# Heavy and light chain replacements against SdhE: a design review

Target, the FAD assembly factor SdhE from Guyparkeria: MFEDERRARLRWRCRRGLRELDLLLGPFAERQLPVLAPDELDTLDRLLTAADQDLQSWFLGRERPSDDSLADLVERIRQQARSSE
Starting design, an antibody Fv with heavy and light chains: VH: QVQLQQSAAELARPGASVKMSCKASGYTFTEYAVHWIKQRPGQGLEWIGYIFPAGDDIEYNQKFRDKTTLTADKSSSTAYMQLSSLTSEDSAVYYCARDTENYPGFPYWGQGTLVTVSA VL: QAVVTQESALTTSPGETVTLTCRSSTGLVANSQEVNWVQEKPDHLFTGLIGGTSNRVPGVPARFSGSLIGDKAALTITGAQTEDEAIYFCALVTSDGHVFGGGTKLTVL

Predicted starting complex, target first:
């Protein structure tokens, strides 16, 4: 998959159709996704395979992903959303 | 201008298959999902599924998972939907519709493909 | 599976404000799930009006707005015009895809 198409696919996958998730993932996809390195894209790809229930629990801070790379990415997304306010 | 041009009406017998097309223009085909929607006469709309052409990311409404196959040809900017094992309940108008970039929605629709299944 | 309910028909007059509603059987529209609005005009002419509950599609007249009212999504037409006579569908976004309401036939007399 070409890099431009990969980023397009990941931007598409960031749209979950749930308001709480889209409010966090939307700005991230707009601001950070275009400049992520390949290994960061790999981590995002894995994060976006999670069920919406898991994403909600992680973004609300109720639970932490067991994978450290996923946990770090979740925290980056949460921090960016808070700092943009 | 965004345009979705759908293939001509189909007349088919029960048990047959039909494959219809949705040719996109006026935008970058690989950057947007294409949805398929069914409308039976006098009925509302039913969402069938979508395909995101970059990487062929596909989702189906569970009701249609065994009925439909979605594909896309990036080189021709064309999405396809195949209906298999046709019955009279498949007689409907089928639409393709493009999604938006940043939020869910159906801003642009094709003109519809009428499928008529008769014995 | 969620069931999405809309008024079957509404009548308004040119210049009046009319509000169409969209309710989910799960009761989640107001809090979690986004709603889209689509217009069907005669000859199966479909266009999107609102996405993501309140985002007007580019080119859609400003008299159309989307919002939340209680546990419902709402499409408001402020200053209805005769060309607004149409069928309006809402679509609820769920984890399993999209669920359309039955549509509201708006008559503008």

Residues are numbered sequentially along each chain, not by an antibody scheme. Every interface described here is a model, and every binding effect is a prediction scored from such models; nothing has been measured.

The site on the target is strongly basic. Target W12 sits on a helix with E5, A8 and R9 near it, R15 and G17 lie in the loop that follows, and R19 begins the next helical stretch. In the starting design the heavy chain covers W12: A33, Y50, F52 and D99 all touch it. Heavy D99 also forms a salt bridge with R15, and heavy K74 forms one with E5. The light chain reaches the other end, where S32 and E34 meet R19 and V93 rests against G17.

## 1. Heavy D99F

Change: heavy D99F. Predicted effect on the binder's hold on the target: much looser. The starting design remains the incumbent.

Heavy D99 sits in CDR-H3, where it touches target W12 and forms a salt bridge with R15. The model finds no dependable placement for F99, so its new contacts cannot be read. The likely reason for the loss is charge: phenylalanine could still meet an aromatic tryptophan, but it has nothing to pair with an arginine.

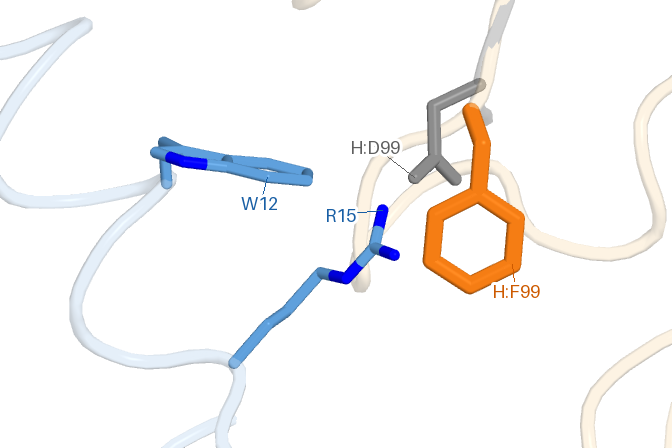
Heavy D99F beside target W12 and R15, with the old side chain gray, the new one orange and the target's residues blue; the variant is laid onto the earlier design's pose. The close-ups each come from a single predicted structure, whose polar contacts are dashed; a bond that most other predictions lack is treated as absent in the text.

## 2. Heavy F52Y with light V93F

It would seem that heavy F52Y and light V93F together leave predicted affinity for the target far lower. The incumbent stays.

Heavy F52, in CDR-H2, lies against target A8, R9 and W12. Light V93, in CDR-L3, lies against G17. Neither new residue settles into a pose worth trusting. Both replacements add size, and F52Y also adds a polar group to a greasy contact, so a poorer fit is a fair inference. The pair does not show which change costs more.

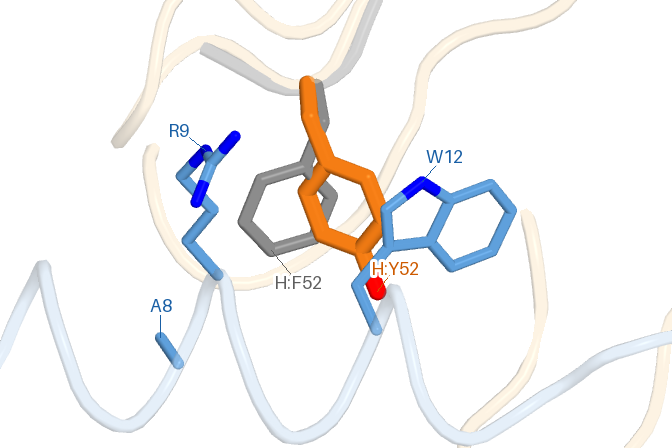
Heavy F52Y beside target A8, R9 and W12, with the variant laid onto the earlier design's pose.

## 3. Light E34K

Under light E34K, binding to the target is predicted to be far worse. The incumbent is unchanged.

Light E34 is a CDR-L1 residue resting against target R19, with the like-charged D22 also close by. A lysine might be expected to suit D22, but it also brings a positive charge up to R19. The modelled pose of K34 is too uncertain to interpret. Repulsion from R19 is the simplest explanation, since this replacement is tested alone.

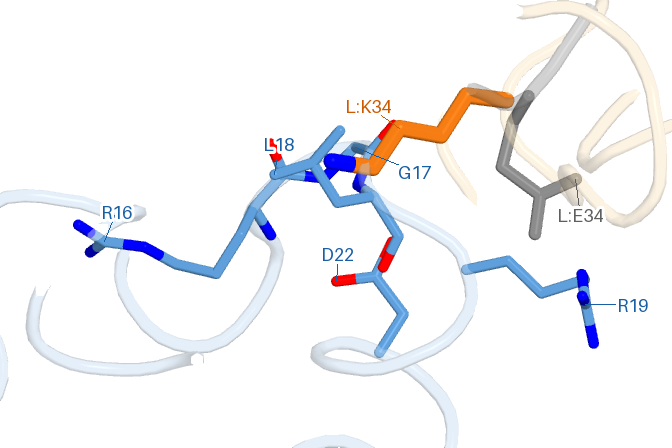
Light E34K beside target R16, G17, L18, R19 and D22, with the variant laid onto the earlier design's pose.

## 4. Heavy A54E with light S32F

When introduced into this binder, heavy A54E and light S32F are predicted to impair binding to the target badly. Neither is carried forward.

Heavy A54, in CDR-H2, sits against target E5. Light S32, in CDR-L1, holds R19 through a hydrogen bond between the two backbones. The variant yields no reliable pose for either new side chain. Placing a glutamate next to E5 sets like charges together, which may explain part of the loss, but the bulky F32 could contribute as much.

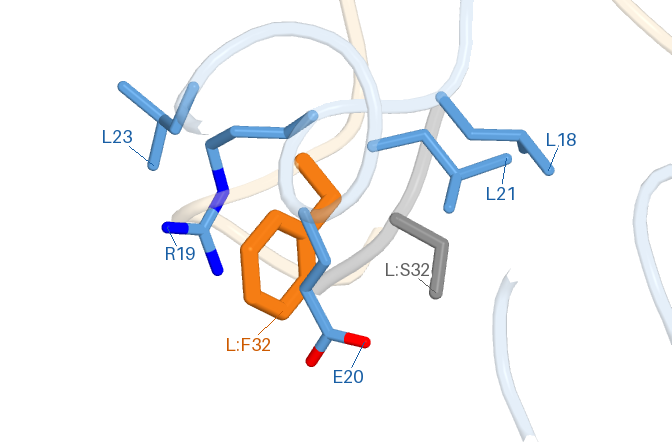
Light S32F beside target L18, R19, E20, L21 and L23, with the variant laid onto the earlier design's pose.

## 5. Heavy T100D with light S32A

It is the heavy T100D and light S32A variant whose binding to the target is assessed here, and that binding is predicted to be weaker than the incumbent's, by a plain margin. The incumbent stays.

Heavy T100, in CDR-H3, uses its backbone to hydrogen-bond target R15, and light S32 uses its backbone to reach R19. Neither contact depends directly on the side chain being replaced. An aspartate near R15 even looks attractive on charge. With no confident placement for D100 or A32, the contacts do not explain the result.

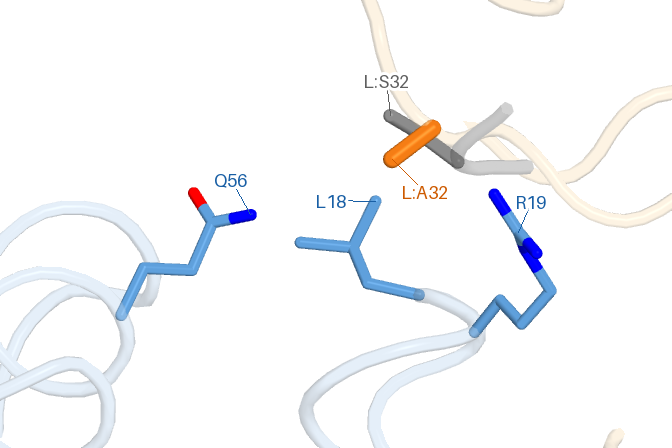
Light S32A beside target L18, R19 and Q56.

## 6. Heavy N102E with light S32G

The heavy N102E and light S32G variant is predicted to gain affinity for the target, by a plain margin. It becomes the incumbent.

Heavy residue 102, in CDR-H3, only grazes target R15, both as asparagine and as glutamate. At light position 32 the backbone pairing with R19 survives, and G32 adds a second backbone hydrogen bond to the same residue. Glycine's lack of a side chain may make that closer approach easier. A negative charge near R15 could also help, and the two effects are not separated.

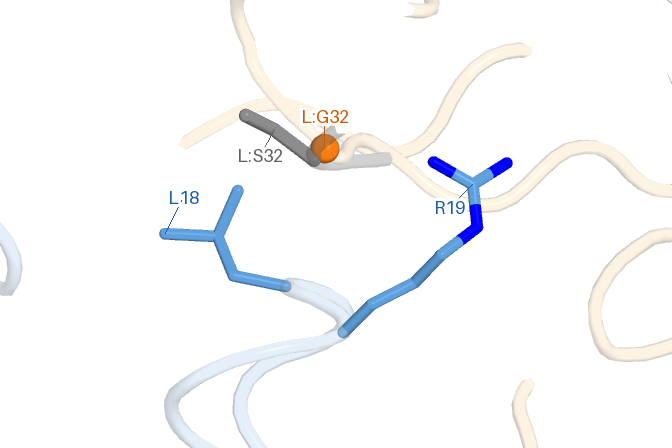
Light S32G beside target L18 and R19.

## 7. Heavy Y32I

Change: heavy Y32I. Predicted effect on the binder's hold on the target: much tighter. This variant is the new incumbent.

Heavy residue 32 is in CDR-H1 and has no lasting contact with the target, either as tyrosine or as isoleucine. The one recorded difference is a loss: the backbone of light Q33 no longer hydrogen-bonds target R19. The contacts therefore give no reason for the gain. An indirect effect within the binder is possible, but nothing here demonstrates it.

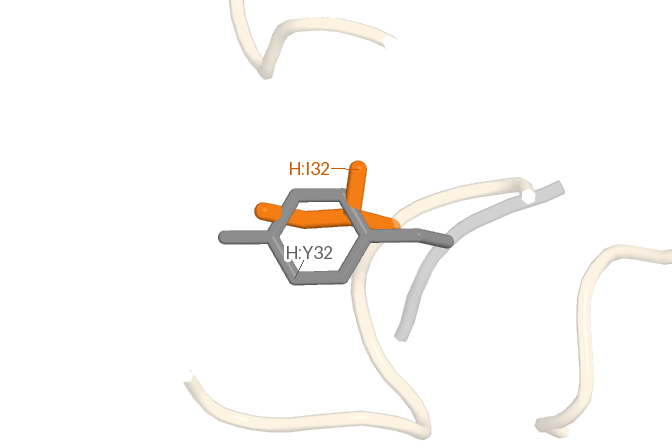
Heavy Y32I, with no target residue close enough to be drawn.

## 8. Heavy F52W with heavy D57P

It would seem that heavy F52W and heavy D57P together leave predicted affinity for the target far lower. The incumbent stays.

Both positions are in CDR-H2. F52 covers target A8, R9 and W12. D57 touches R9, W12 and R13, and forms a salt bridge with R13. The model commits to no clear pose for W52 or P57. Proline carries no charge to offer R13, which probably hurts, though the larger W52 may also fit badly.

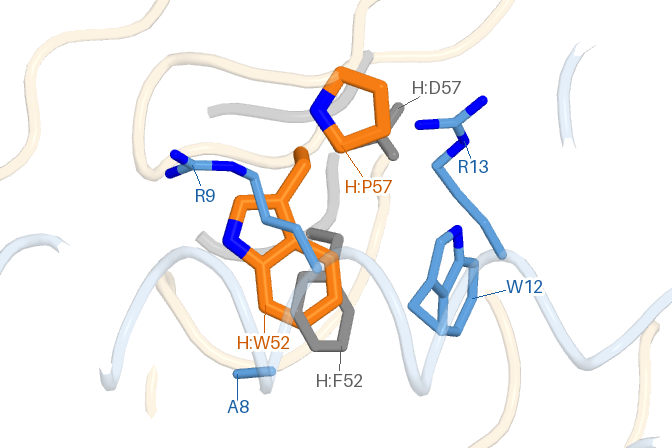
Heavy F52W and heavy D57P beside target A8, R9, W12 and R13.

## 9. Light T53S

Under light T53S, binding to the target is predicted to be worse, by a plain margin. The incumbent is unchanged.

Light T53, in CDR-L2, hydrogen-bonds target R19, and S53 does the same. The variant even regains the backbone hydrogen bond from light Q33 to R19. Counted by contacts, it should not suffer. The side chains differ by a single methyl group, and the contacts do not show why that matters.

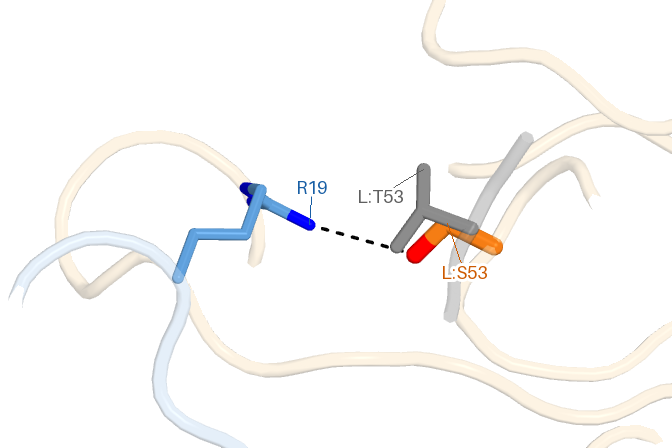
Light T53S beside target R19.

## 10. Heavy A54H with heavy E59Y

When introduced into this binder, heavy A54H and heavy E59Y are predicted to impair binding to the target severely. Neither is kept.

Both replacements fall in CDR-H2. A54 lies against target E5, while E59 forms a salt bridge with R13. Neither H54 nor Y59 can be placed with confidence. Tyrosine cannot replace glutamate's charge opposite R13, a likely cost, but the larger side chain at 54 is an equally open suspect.

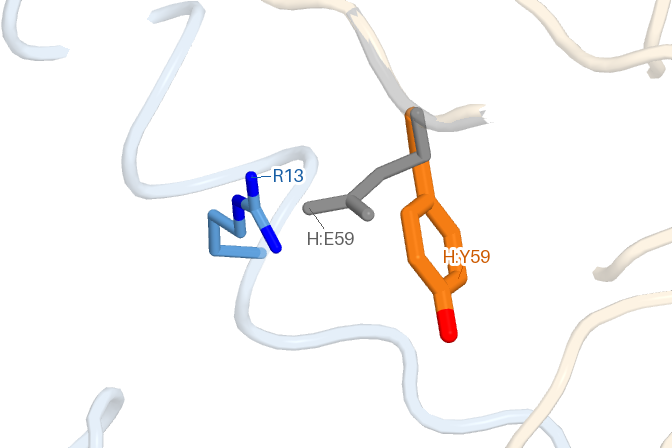
Heavy E59Y beside target R13, with the variant laid onto the earlier design's pose.

## 11. Light Q33Y

It is the light Q33Y variant whose binding to the target is assessed here, and that binding is predicted to be stronger than the incumbent's, by a plain margin. It takes over as the incumbent.

Light Q33, in CDR-L1, rests against target L18. Y33 keeps that contact and adds a hydrogen bond to D52. Tyrosine suits the spot, it seems, because it offers an aromatic surface to a greasy leucine and a polar group to an aspartate.

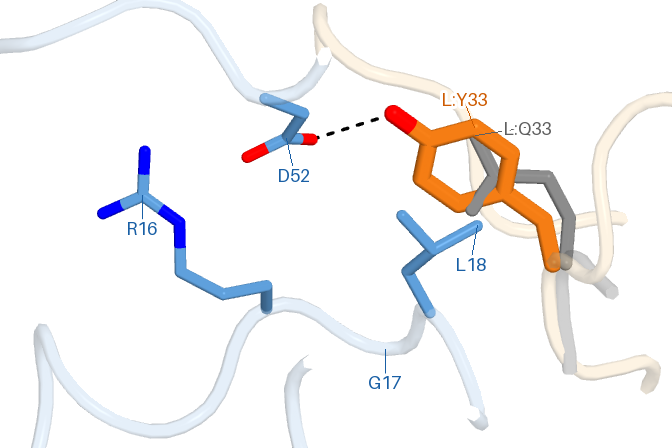
Light Q33Y beside target R16, G17, L18 and D52.

## 12. Heavy Y103V with light Y33Q

The heavy Y103V and light Y33Q variant is predicted to lose a great deal of affinity for the target. The incumbent stays.

Light Y33Q undoes the previous replacement: contact with target L18 remains, but the hydrogen bond to D52 goes. Heavy Y103, in CDR-H3, hydrogen-bonds R15 through its backbone, and V103 has no steady contact. Heavy D57 also loses its contacts with W12 and R13, while heavy E31 gains one with A8. Since Y33Q alone would restore the previous incumbent, only plainly weaker, the larger drop suggests that Y103V carries a cost of its own.

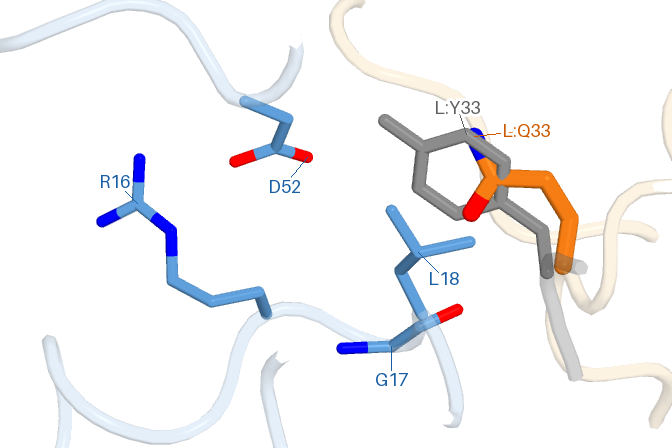
Light Y33Q beside target R16, G17, L18 and D52.

## 13. Heavy A54G with light E34V

Change: heavy A54G and light E34V. Predicted effect on the binder's hold on the target: much looser. The incumbent is unchanged.

In the incumbent, light E34 forms a salt bridge with target R19 and a backbone-to-backbone hydrogen bond with G17, and touches both. V34 keeps only the contact with G17, and light T53 loses its hydrogen bond to R19. On the heavy chain, G54 makes only slight contact with E5 and R9. Losing the charge opposite R19 is the likeliest harm, but the share due to A54G is unknown.

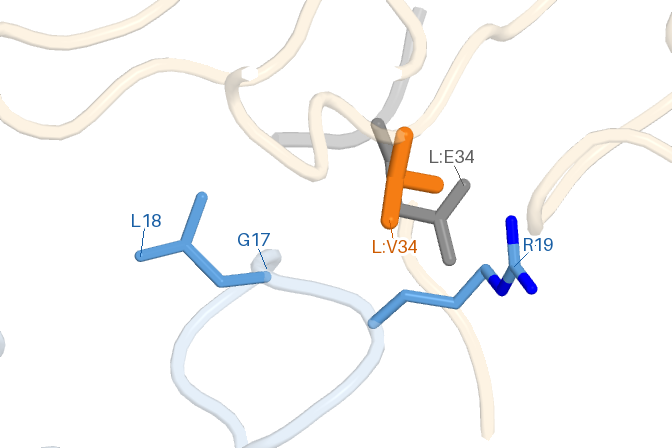
Light E34V beside target G17, L18 and R19.

## 14. Light L28Q with light G32D

It would seem that light L28Q and light G32D together leave predicted affinity for the target plainly lower. The incumbent stays.

Both sit in CDR-L1. Residue 28 has no steady target contact before or after. D32 keeps the backbone pairing with target R19 and gains a further backbone hydrogen bond to it. The contacts look no poorer, so they do not explain the loss.

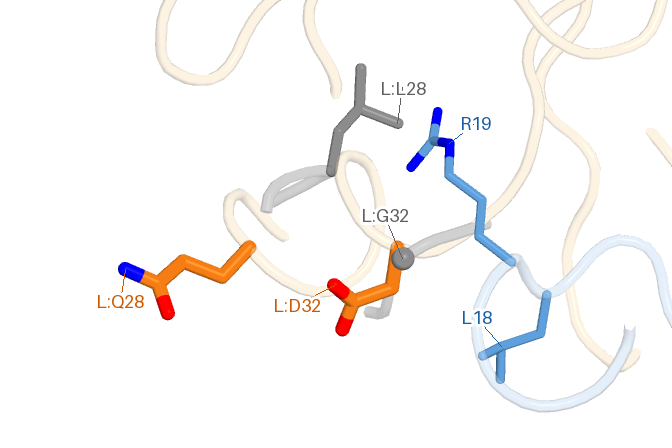
Light G32D and light L28Q beside target L18 and R19.

## 15. Heavy Y50R with heavy I58T

Under heavy Y50R and heavy I58T, binding to the target is predicted to be far worse. Neither is carried forward.

Heavy Y50, in CDR-H2, both touches and hydrogen-bonds target W12. R50 keeps the touch but loses the bond. I58 grazes R13, and T58 has no steady contact. Heavy D57 also lets go of W12 and R13, and heavy P104 of R15. Adding a positive charge to a site rich in arginine probably works against binding, though the pair leaves I58T's share unsettled.

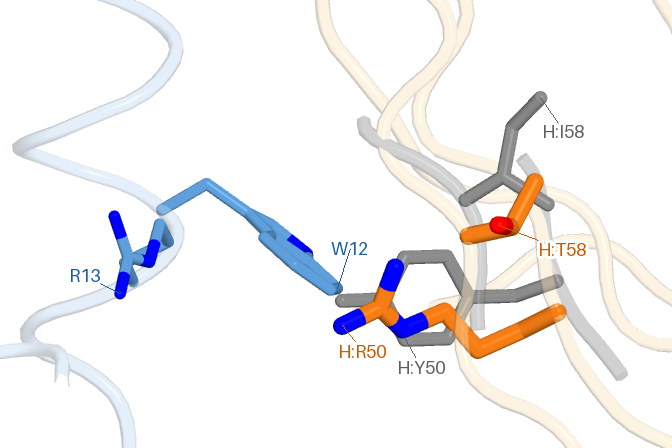
Heavy Y50R and heavy I58T beside target W12 and R13.

## The resulting design

The overall best is the light Q33Y variant, which carries heavy Y32I and N102E with light S32G and Q33Y. It is predicted to bind far better than the starting design, through a confidently modelled interface.

Final design, heavy and light chains: VH: QVQLQQSAAELARPGASVKMSCKASGYTFTEIAVHWIKQRPGQGLEWIGYIFPAGDDIEYNQKFRDKTTLTADKSSSTAYMQLSSLTSEDSAVYYCARDTEEYPGFPYWGQGTLVTVSA VL: QAVVTQESALTTSPGETVTLTCRSSTGLVANGYEVNWVQEKPDHLFTGLIGGTSNRVPGVPARFSGSLIGDKAALTITGAQTEDEAIYFCALVTSDGHVFGGGTKLTVL

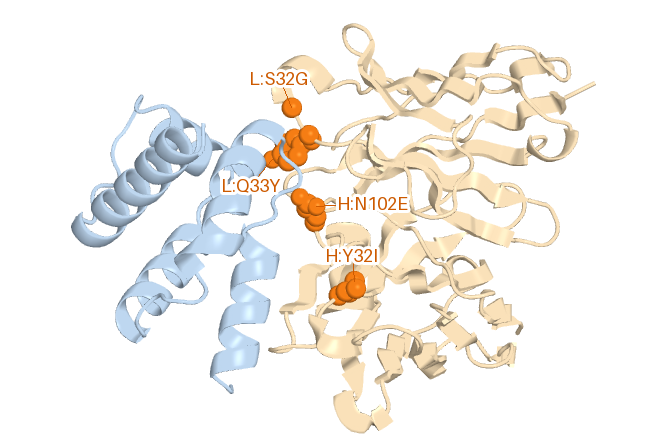
The whole final complex, with the target pale blue, the binder pale orange and the side chains that differ from the start shown as orange spheres.

## What this target wants from a binder

The predictions favor acidic side chains where the binder faces the target's arginines. Heavy D99 opposite R15 and light E34 opposite R19 have the clearest support, because D99F and E34K each fail alone. Heavy D57 and E59, both paired with R13, look similar, but were replaced only alongside other residues. More acid is not automatically better: heavy T100D and light G32D both appear in weaker variants.

Around W12, the predictions favor keeping heavy F52 and Y50. Tyrosine and tryptophan at 52, and arginine at 50, all come with large losses, though always in pairs. Heavy A54, beside E5, is best left as alanine: glutamate, histidine and glycine all accompany large losses, again never alone.

On the light chain, tyrosine at 33 is the best-supported gain, joining L18 and D52. Glycine at 32 is the favored choice, with its credit shared with heavy N102E. Threonine at 53 is worth keeping, even though serine makes the same bond. Heavy Y32I is a large predicted gain without a contact to explain it, a reminder that residues away from the target can matter too.